# Mutating a nanobody against a fungal LAGLIDADG protein

The surface this nanobody covers is mostly one helix, where an exposed phenylalanine sits among charged side chains, plus part of a second helix and the edge of a strand. It belongs to a LAGLIDADG homing endonuclease domain-containing protein from Dikarya.

Target: MQLPCFNEFKELFYVLNEKIIPDNIYEILTPRSLAFWIMDDGSRQGDGLHISVYAFSNIEKLIFTLENKFNLKCSIHYNRDNQPRIYIFKESMETLRSLVKPYFIKEMLYKLGK

Starting nanobody: QVQLQESGGGLVQAGGSLRLSCAASGTISSKNTMGWYRQAPGKEREFVAAIFSGGSTAYADSVKGRFTISRDNAKNTVYLQMNSLKPEDTAVYYCAVRLYSPSGYRIDLYWGQGTQVTVSS

Modelled complex:
């Protein structure tokens, strides 16, 4: 089985092994890199989806990108350790599935709510 | 509650320039995004440009290189410098402010009333 290459994902979101949100996220986020991000950091929350974010920098731009480039309604939620997570609302889940499912490996499809 | 007042719209010849301003008043959190959208007759409202709390920007492909967004934090005012205008830039331009609640649970979006920009050939 050939796993999708994730070098694009790593180069987008890591500097010195720390996960970041790059300043040019609006230009460079793709459905493929979003898929790998969800497979790496996504989890079901009710009928929606959380995606963990380990940096506070540029989270506004990331949310803006998800809404305006990919038409995904989302908000910021914080867990009990005060770590931010992006919440993708249930009404956007069908749109999300259409965008990212082509890049998902079979074993991770459960994160999309099939 | 936030009130937004746009100004600077008007009629301009193709190739010309126009500068839009939008003053925001009311309770404005330090974490906010200010931006411009536009709506041409019979079309959906579309994104034009945004400026984020840290000063970085984003632009729609159709305006990149021609439009520049900037802000004056002391006045809570956002500007859109529009150069090399084309007839297809004709639209009502709306100012928008996105406010992030301290908890992060809410993203509040406020809209101005719009200002007409008309670019004649």
């Amino acid at each position: 089985m050939q796993l999708p290459c994730f070098n694009e994902f790593k180069e987008l979101f890591y500097v010195l092994n720390e996960k970041i949100i790059p300043d040019n996220i609006y230009e460079i986020l793709t459905p493929r890199s979003l898929a790998f991000w969800i497979m790496d950091d996504g989890s079901r929350q009710g009928d929606g989806l959380h995606i963990s974010v380990y940096a506070f920098s540029n989270i506004e731009k990331l949310i803006f990108t998800l809404e305006n480039k990919f038409n995904l309604k989302c908000s910021i939620h914080y867990n009990r350790d005060n770590q931010p997570r992006i919440y993708i609302f249930k009404e956007s889940m069908e749109t999300l599935r259409s965008l990212v499912k082509p890049y998902f490996i079979k074993e991770m499809l459960y994160k999309l709510g099939k | 509650q936030v009130q937004l007042q746009e100004s600077g719209g008007g009629l301009v010849q193709a190739g010309g320039s126009l500068r839009l301003s939008c003053a925001a008043s009311g309770t404005i959190s330090s974490k906010n995004t200010m931006g411009w959208y536009r709506q041409a007759p019979g079309k959906e409202r579309e994104f034009v440009a945004a400026i984020f709390s840290g000063g970085s920007t984003a632009y729609a492909d159709s305006v990149k290189g021609r439009f520049t967004i900037s802000r004056d934090n002391a006045k809570n005012t956002v500007y859109l410098q529009m150069n090399s205008l084309k007839p297809e830039d004709t639209a009502v331009y709306y100012c928008a402010v996105r406010l992030y609640s301290p908890s992060g649970y809410r993203i509040d979006l406020y809209w101005g009333q719009g200002t007409q920009v008309t670019v004649s050939s």

Numbering runs sequentially along each chain and follows no antibody scheme. All structures and binding outcomes here are computer predictions, not measurements. Each trial is compared with the baseline, the best design up to that point.

## Trial 1: S56H

The binder's Ser56, in CDR2, hydrogen-bonds to target Lys61. Due to S56H, the predicted interaction is badly undermined. The model finds no reliable placement for the variant. Losing the hydroxyl's bond may contribute, but the cause is unclear.

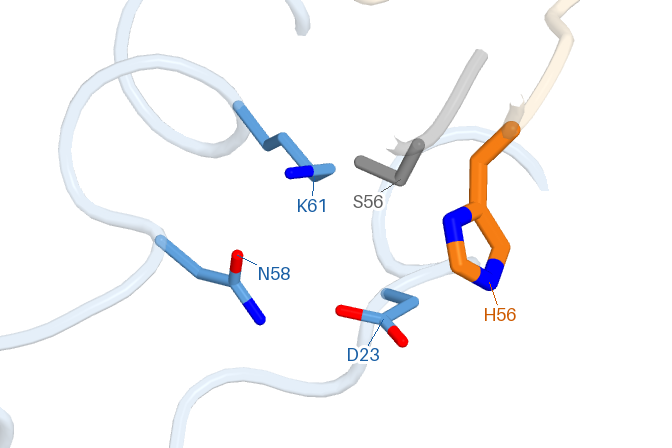
S56H near target Asp23, Asn58 and Lys61, with the old side chain gray, the new one orange and target residues blue. Dashes in these pictures mark polar contacts in a single prediction; some don't hold up in repeat predictions, and the text doesn't count them.

## Trial 2: K31H+Y100K+S103V

Binder Lys31 (CDR1) grazes target Glu60, while in CDR3 Tyr100 rests against Glu60 and Ser103 brushes target Tyr78. So, this variant versus the baseline: it is predicted to bind far more weakly. No dependable complex emerges, and no single mutation can be blamed.

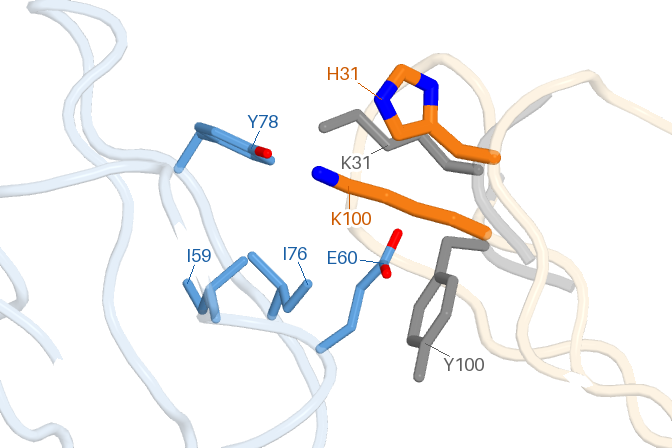
Y100K and K31H laid onto the baseline pose, with target Ile59, Glu60, Ile76 and Tyr78.

## Trial 3: F52E+T57Y+Y100Q

In CDR2, Phe52 lies against target Glu60, Lys61 and Phe64, and Thr57 just reaches Lys61. Binder Tyr100 leans on Glu60. The variant vs. the baseline in predicted binding: a large advantage to the baseline. The pose becomes uncertain. Removing aromatic packing is a plausible cause, though the mutations cannot be separated here.

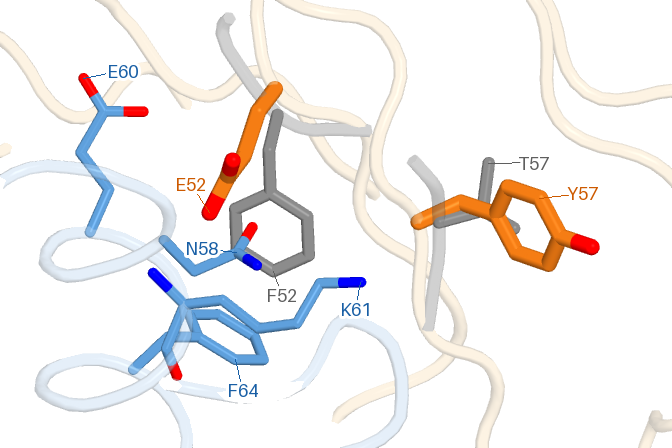
F52E and T57Y laid onto the baseline pose, with target Asn58, Glu60, Lys61 and Phe64.

## Trial 4: S103N+G104F+Y105I

In CDR3, Ser103 skims target Tyr78, Gly104 shares a backbone hydrogen bond with target Ile76, and Tyr105 sits against target His77. As far as predicted binding goes, the combination is beneficial, and it becomes the baseline.

Asn103 packs against Tyr78 and makes a backbone hydrogen bond to it. Phe104 covers Ile59, Glu60 and Ile76, and Ile105 also meets Tyr78. Binder Thr33 gains a hydrogen bond to Glu60 and contact with Phe64. Burying more nonpolar surface between helix and strand probably helps, but the credit belongs to the set.

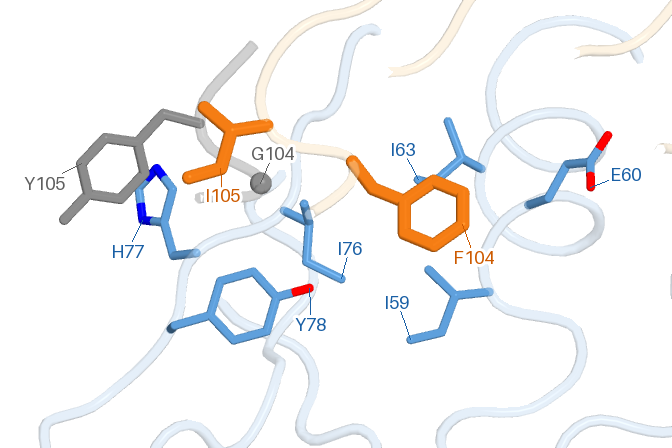
G104F and Y105I with target Ile59, Glu60, Ile63, Ile76, His77 and Tyr78.

## Trial 5: S53H

Ser53, in CDR2, hydrogen-bonds to target Glu60 through both backbone and side chain. Due to S53H, the modelled interaction is reinforced, and the mutation is kept.

His53 only grazes Glu60. Binder Phe47 gains contact with target Asn68, but Thr33 and Phe52 lose their Glu60 contacts, and Ser56 loses its bond to Lys61. These changes don't explain the gain.

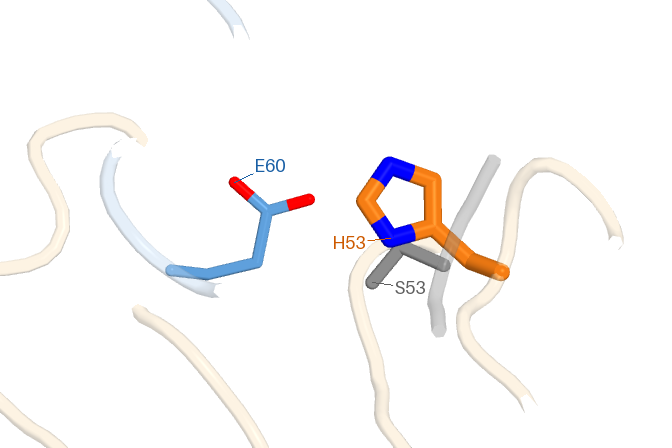
S53H beside target Glu60.

## Trial 6: A50W+S56D+F104R

Binder Ala50 (CDR2) sits against target Phe64, Ser56 lightly touches Asp23 and Lys61, and Phe104 rests on Glu60. So, this variant versus the baseline: much weaker binding is expected. The model cannot dock it convincingly. Tryptophan might crowd Phe64, aspartate might repel Asp23, and arginine might suit Phe104's partly nonpolar site poorly, but none is tested alone.

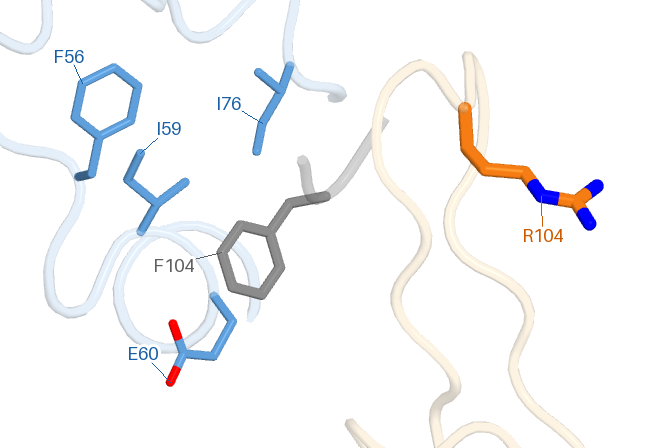
F104R laid onto the baseline pose, with target Phe56, Ile59, Glu60 and Ile76.

## Trial 7: R98N

Arg98, in CDR3, lies along target Phe64 and forms a salt bridge with Glu67. R98N vs. the baseline in computed binding: the baseline wins by a wide margin. No trustworthy pose remains. Short, neutral asparagine probably replaces neither the packing nor the charge pair.

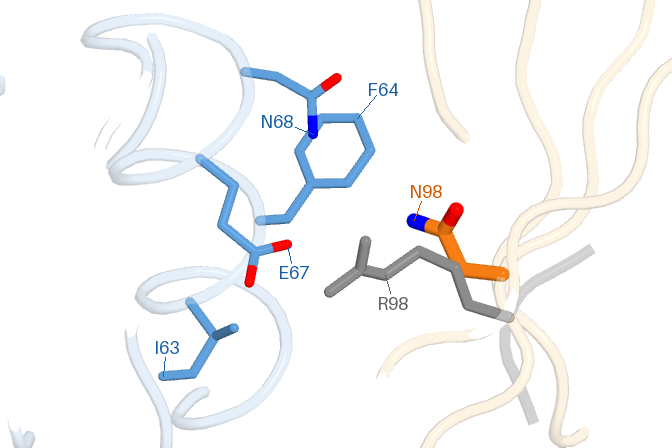
R98N with target Ile63, Phe64, Glu67 and Asn68.

## Trial 8: R98Q

Glutamine, a carbon longer than asparagine, now replaces the arginine that contacts Phe64 and Glu67. As far as predicted binding goes, R98Q is strongly detrimental. Gln98 makes no consistent contact with the target, suggesting that the site needs arginine's reach, its charge, or both.

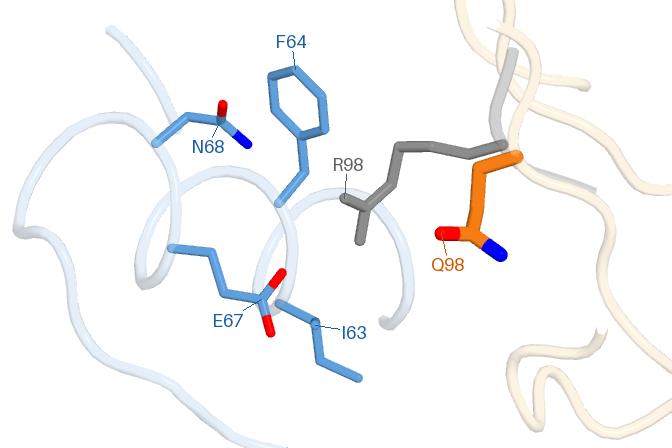
R98Q with target Ile63, Phe64, Glu67 and Asn68.

## Trial 9: F52E

Binder Phe52 currently packs against target Lys61 and Phe64. Due to F52E alone, the predicted interaction is severely undermined, and the pose is unreliable. Glutamate could in principle pair with Lys61, but it probably cannot make up for removing a ring from Phe64, and it brings negative charge near Glu60.

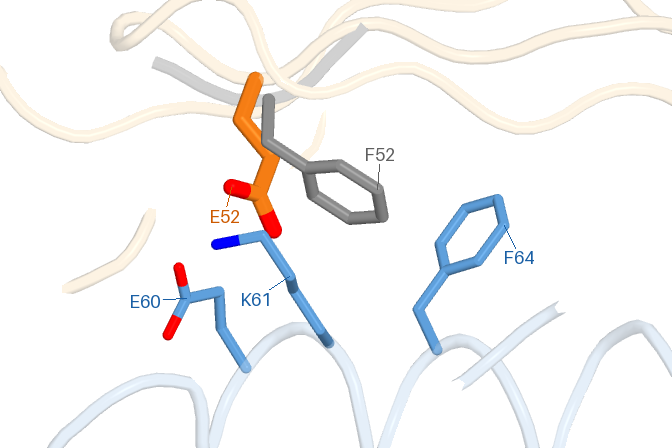
F52E laid onto the baseline pose, with target Glu60, Lys61 and Phe64.

## Trial 10: Y100H

Binder Tyr100 leans on target Glu60. So, Y100H versus the baseline: the variant is predicted to bind much more weakly, with no settled pose. Histidine's smaller, more polar ring may not reproduce the packing. The earlier lysine and glutamine variants fit that reading, although they carry other mutations.

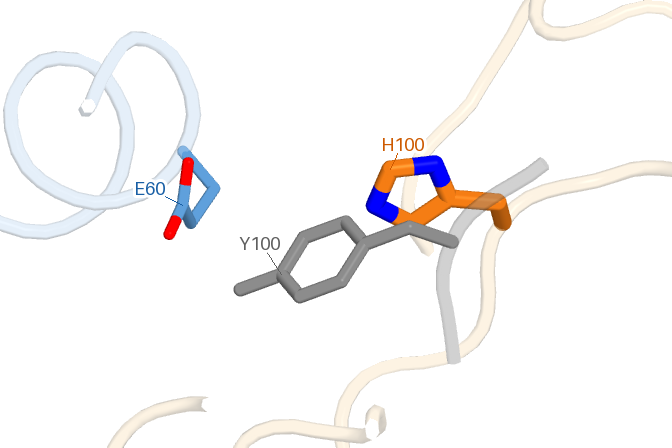
Y100H laid onto the baseline pose, beside target Glu60.

## Trial 11: H53D

Binder His53 makes only glancing contact with target Glu60. H53D vs. the baseline in predicted binding: advantage to the baseline. Asp53 brushes Lys61 without forming a salt bridge, and its charge may be unwelcome so near Glu60.

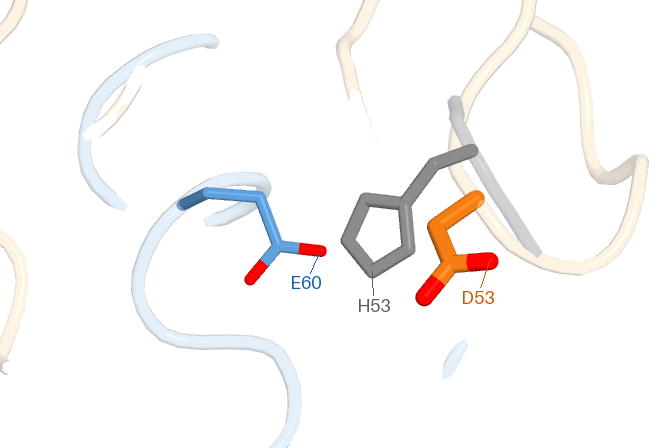
H53D beside target Glu60.

## Trial 12: N103L

Binder Asn103 packs against target Tyr78 and makes a backbone hydrogen bond to it. As far as modelled binding goes, N103L is highly detrimental. Leu103 keeps both contacts, but binder Ile105 loses its hold on Tyr78. The loop may shift, though that hardly explains so large a drop.

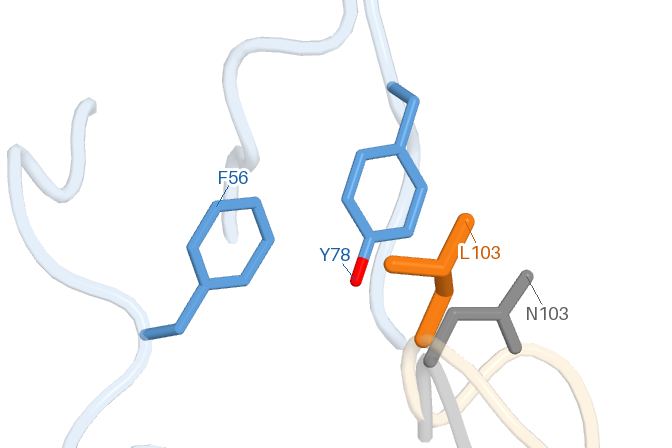
N103L with target Phe56 and Tyr78.

## Trial 13: G54D

Gly54, in CDR2, has no consistent target contact. Due to G54D, the predicted interaction is reinforced, and this variant becomes the baseline.

Asp54 forms a salt bridge with target Lys61, and binder Ser56 regains its hydrogen bond to that lysine. These gains seem to outweigh the like charge of nearby target Asp23. Placement evidently matters, since aspartate at binder position 53 makes no such bridge.

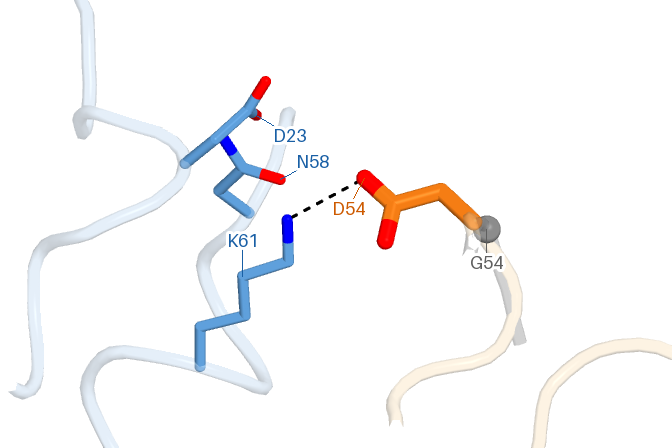
G54D with target Asp23, Asn58 and Lys61.

## Trial 14: S56Y

Binder Ser56 again hydrogen-bonds to target Lys61. So, S56Y versus the baseline: they are predicted to bind about equally, and serine stays.

Tyr56 instead packs against target Asp23 and hydrogen-bonds to it, apparently an even trade. Bulk alone is therefore unlikely to explain the histidine result, although that trial uses an earlier baseline without Asp54.

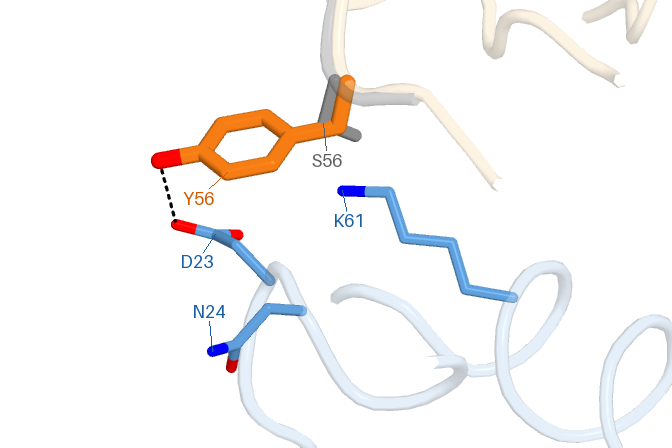
S56Y with target Asp23, Asn24 and Lys61.

## Trial 15: Y59F

Tyr59, in CDR2, only just reaches target Tyr26. Y59F vs. the baseline in computed binding: roughly a tie, so tyrosine stays. Phe59 makes the same faint contact, suggesting that the hydroxyl adds little.

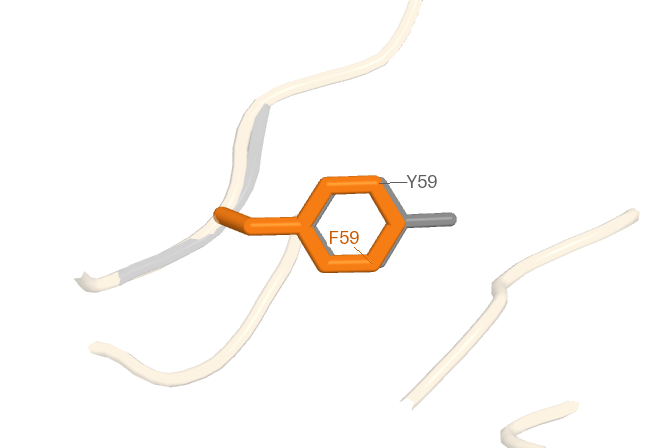
Y59F, with no target residue close enough to be drawn.

## Trial 16: H53R

Binder His53 still only grazes target Glu60. As far as predicted binding goes, H53R is strongly detrimental. Yet Arg53 packs against Glu60 and forms a salt bridge with it, and binder Thr33 regains its hydrogen bond there. The contacts don't explain the loss. At this position, both serine and arginine engage Glu60 more than histidine does, and both fare worse.

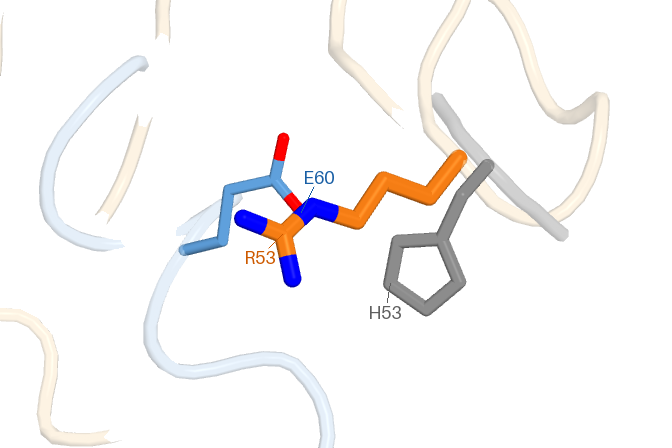
H53R beside target Glu60.

## The resulting design

The best design overall carries S53H+G54D+S103N+G104F+Y105I. It is predicted to bind far better than the starting nanobody, with a confidently modelled interface.

Final nanobody: QVQLQESGGGLVQAGGSLRLSCAASGTISSKNTMGWYRQAPGKEREFVAAIFHDGSTAYADSVKGRFTISRDNAKNTVYLQMNSLKPEDTAVYYCAVRLYSPNFIRIDLYWGQGTQVTVSS

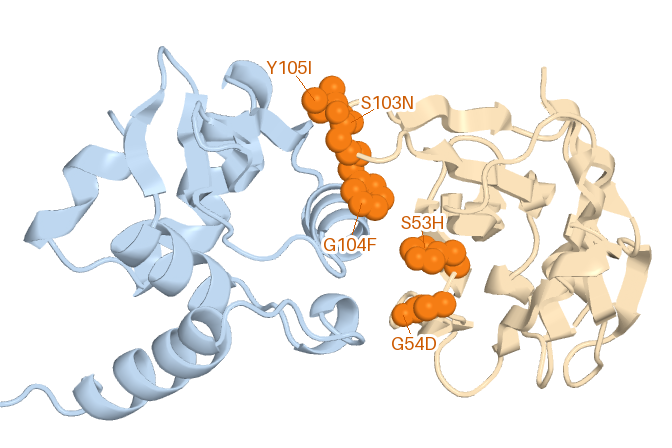
The whole final complex, with the target pale blue, the binder pale orange and the mutated side chains as orange spheres.

## What this target wants from a binder

The predictions favor close packing around target Phe64, supplied by binder Thr33, Phe47, Ala50, Phe52 and Arg98. They favor keeping the ring at 52, a long cationic side chain at 98 to reach Glu67, and tyrosine at 100 against Glu60.

Toward the strand, they favor binder Asn103, Phe104 and Ile105 as a set, covering target Ile59, Glu60, Ile76 and Tyr78. Near target Lys61, they favor aspartate at 54 and histidine at 53, with a hydroxyl-bearing serine or tyrosine at 56. Binder position 59 accepts tyrosine or phenylalanine.

Other contacts persist but go untested: binder Tyr37 with target Asn68, Phe47 and Ala58 with target Tyr26, and Lys64 with target Glu27.

The predictions argue against glutamate at binder position 52, neutral amides at 98, histidine at 56 or 100, leucine at 103, and aspartate or arginine at 53. A new salt bridge is not enough on its own: the one to Lys61 accompanies a predicted gain, while the one to Glu60 accompanies a large predicted loss.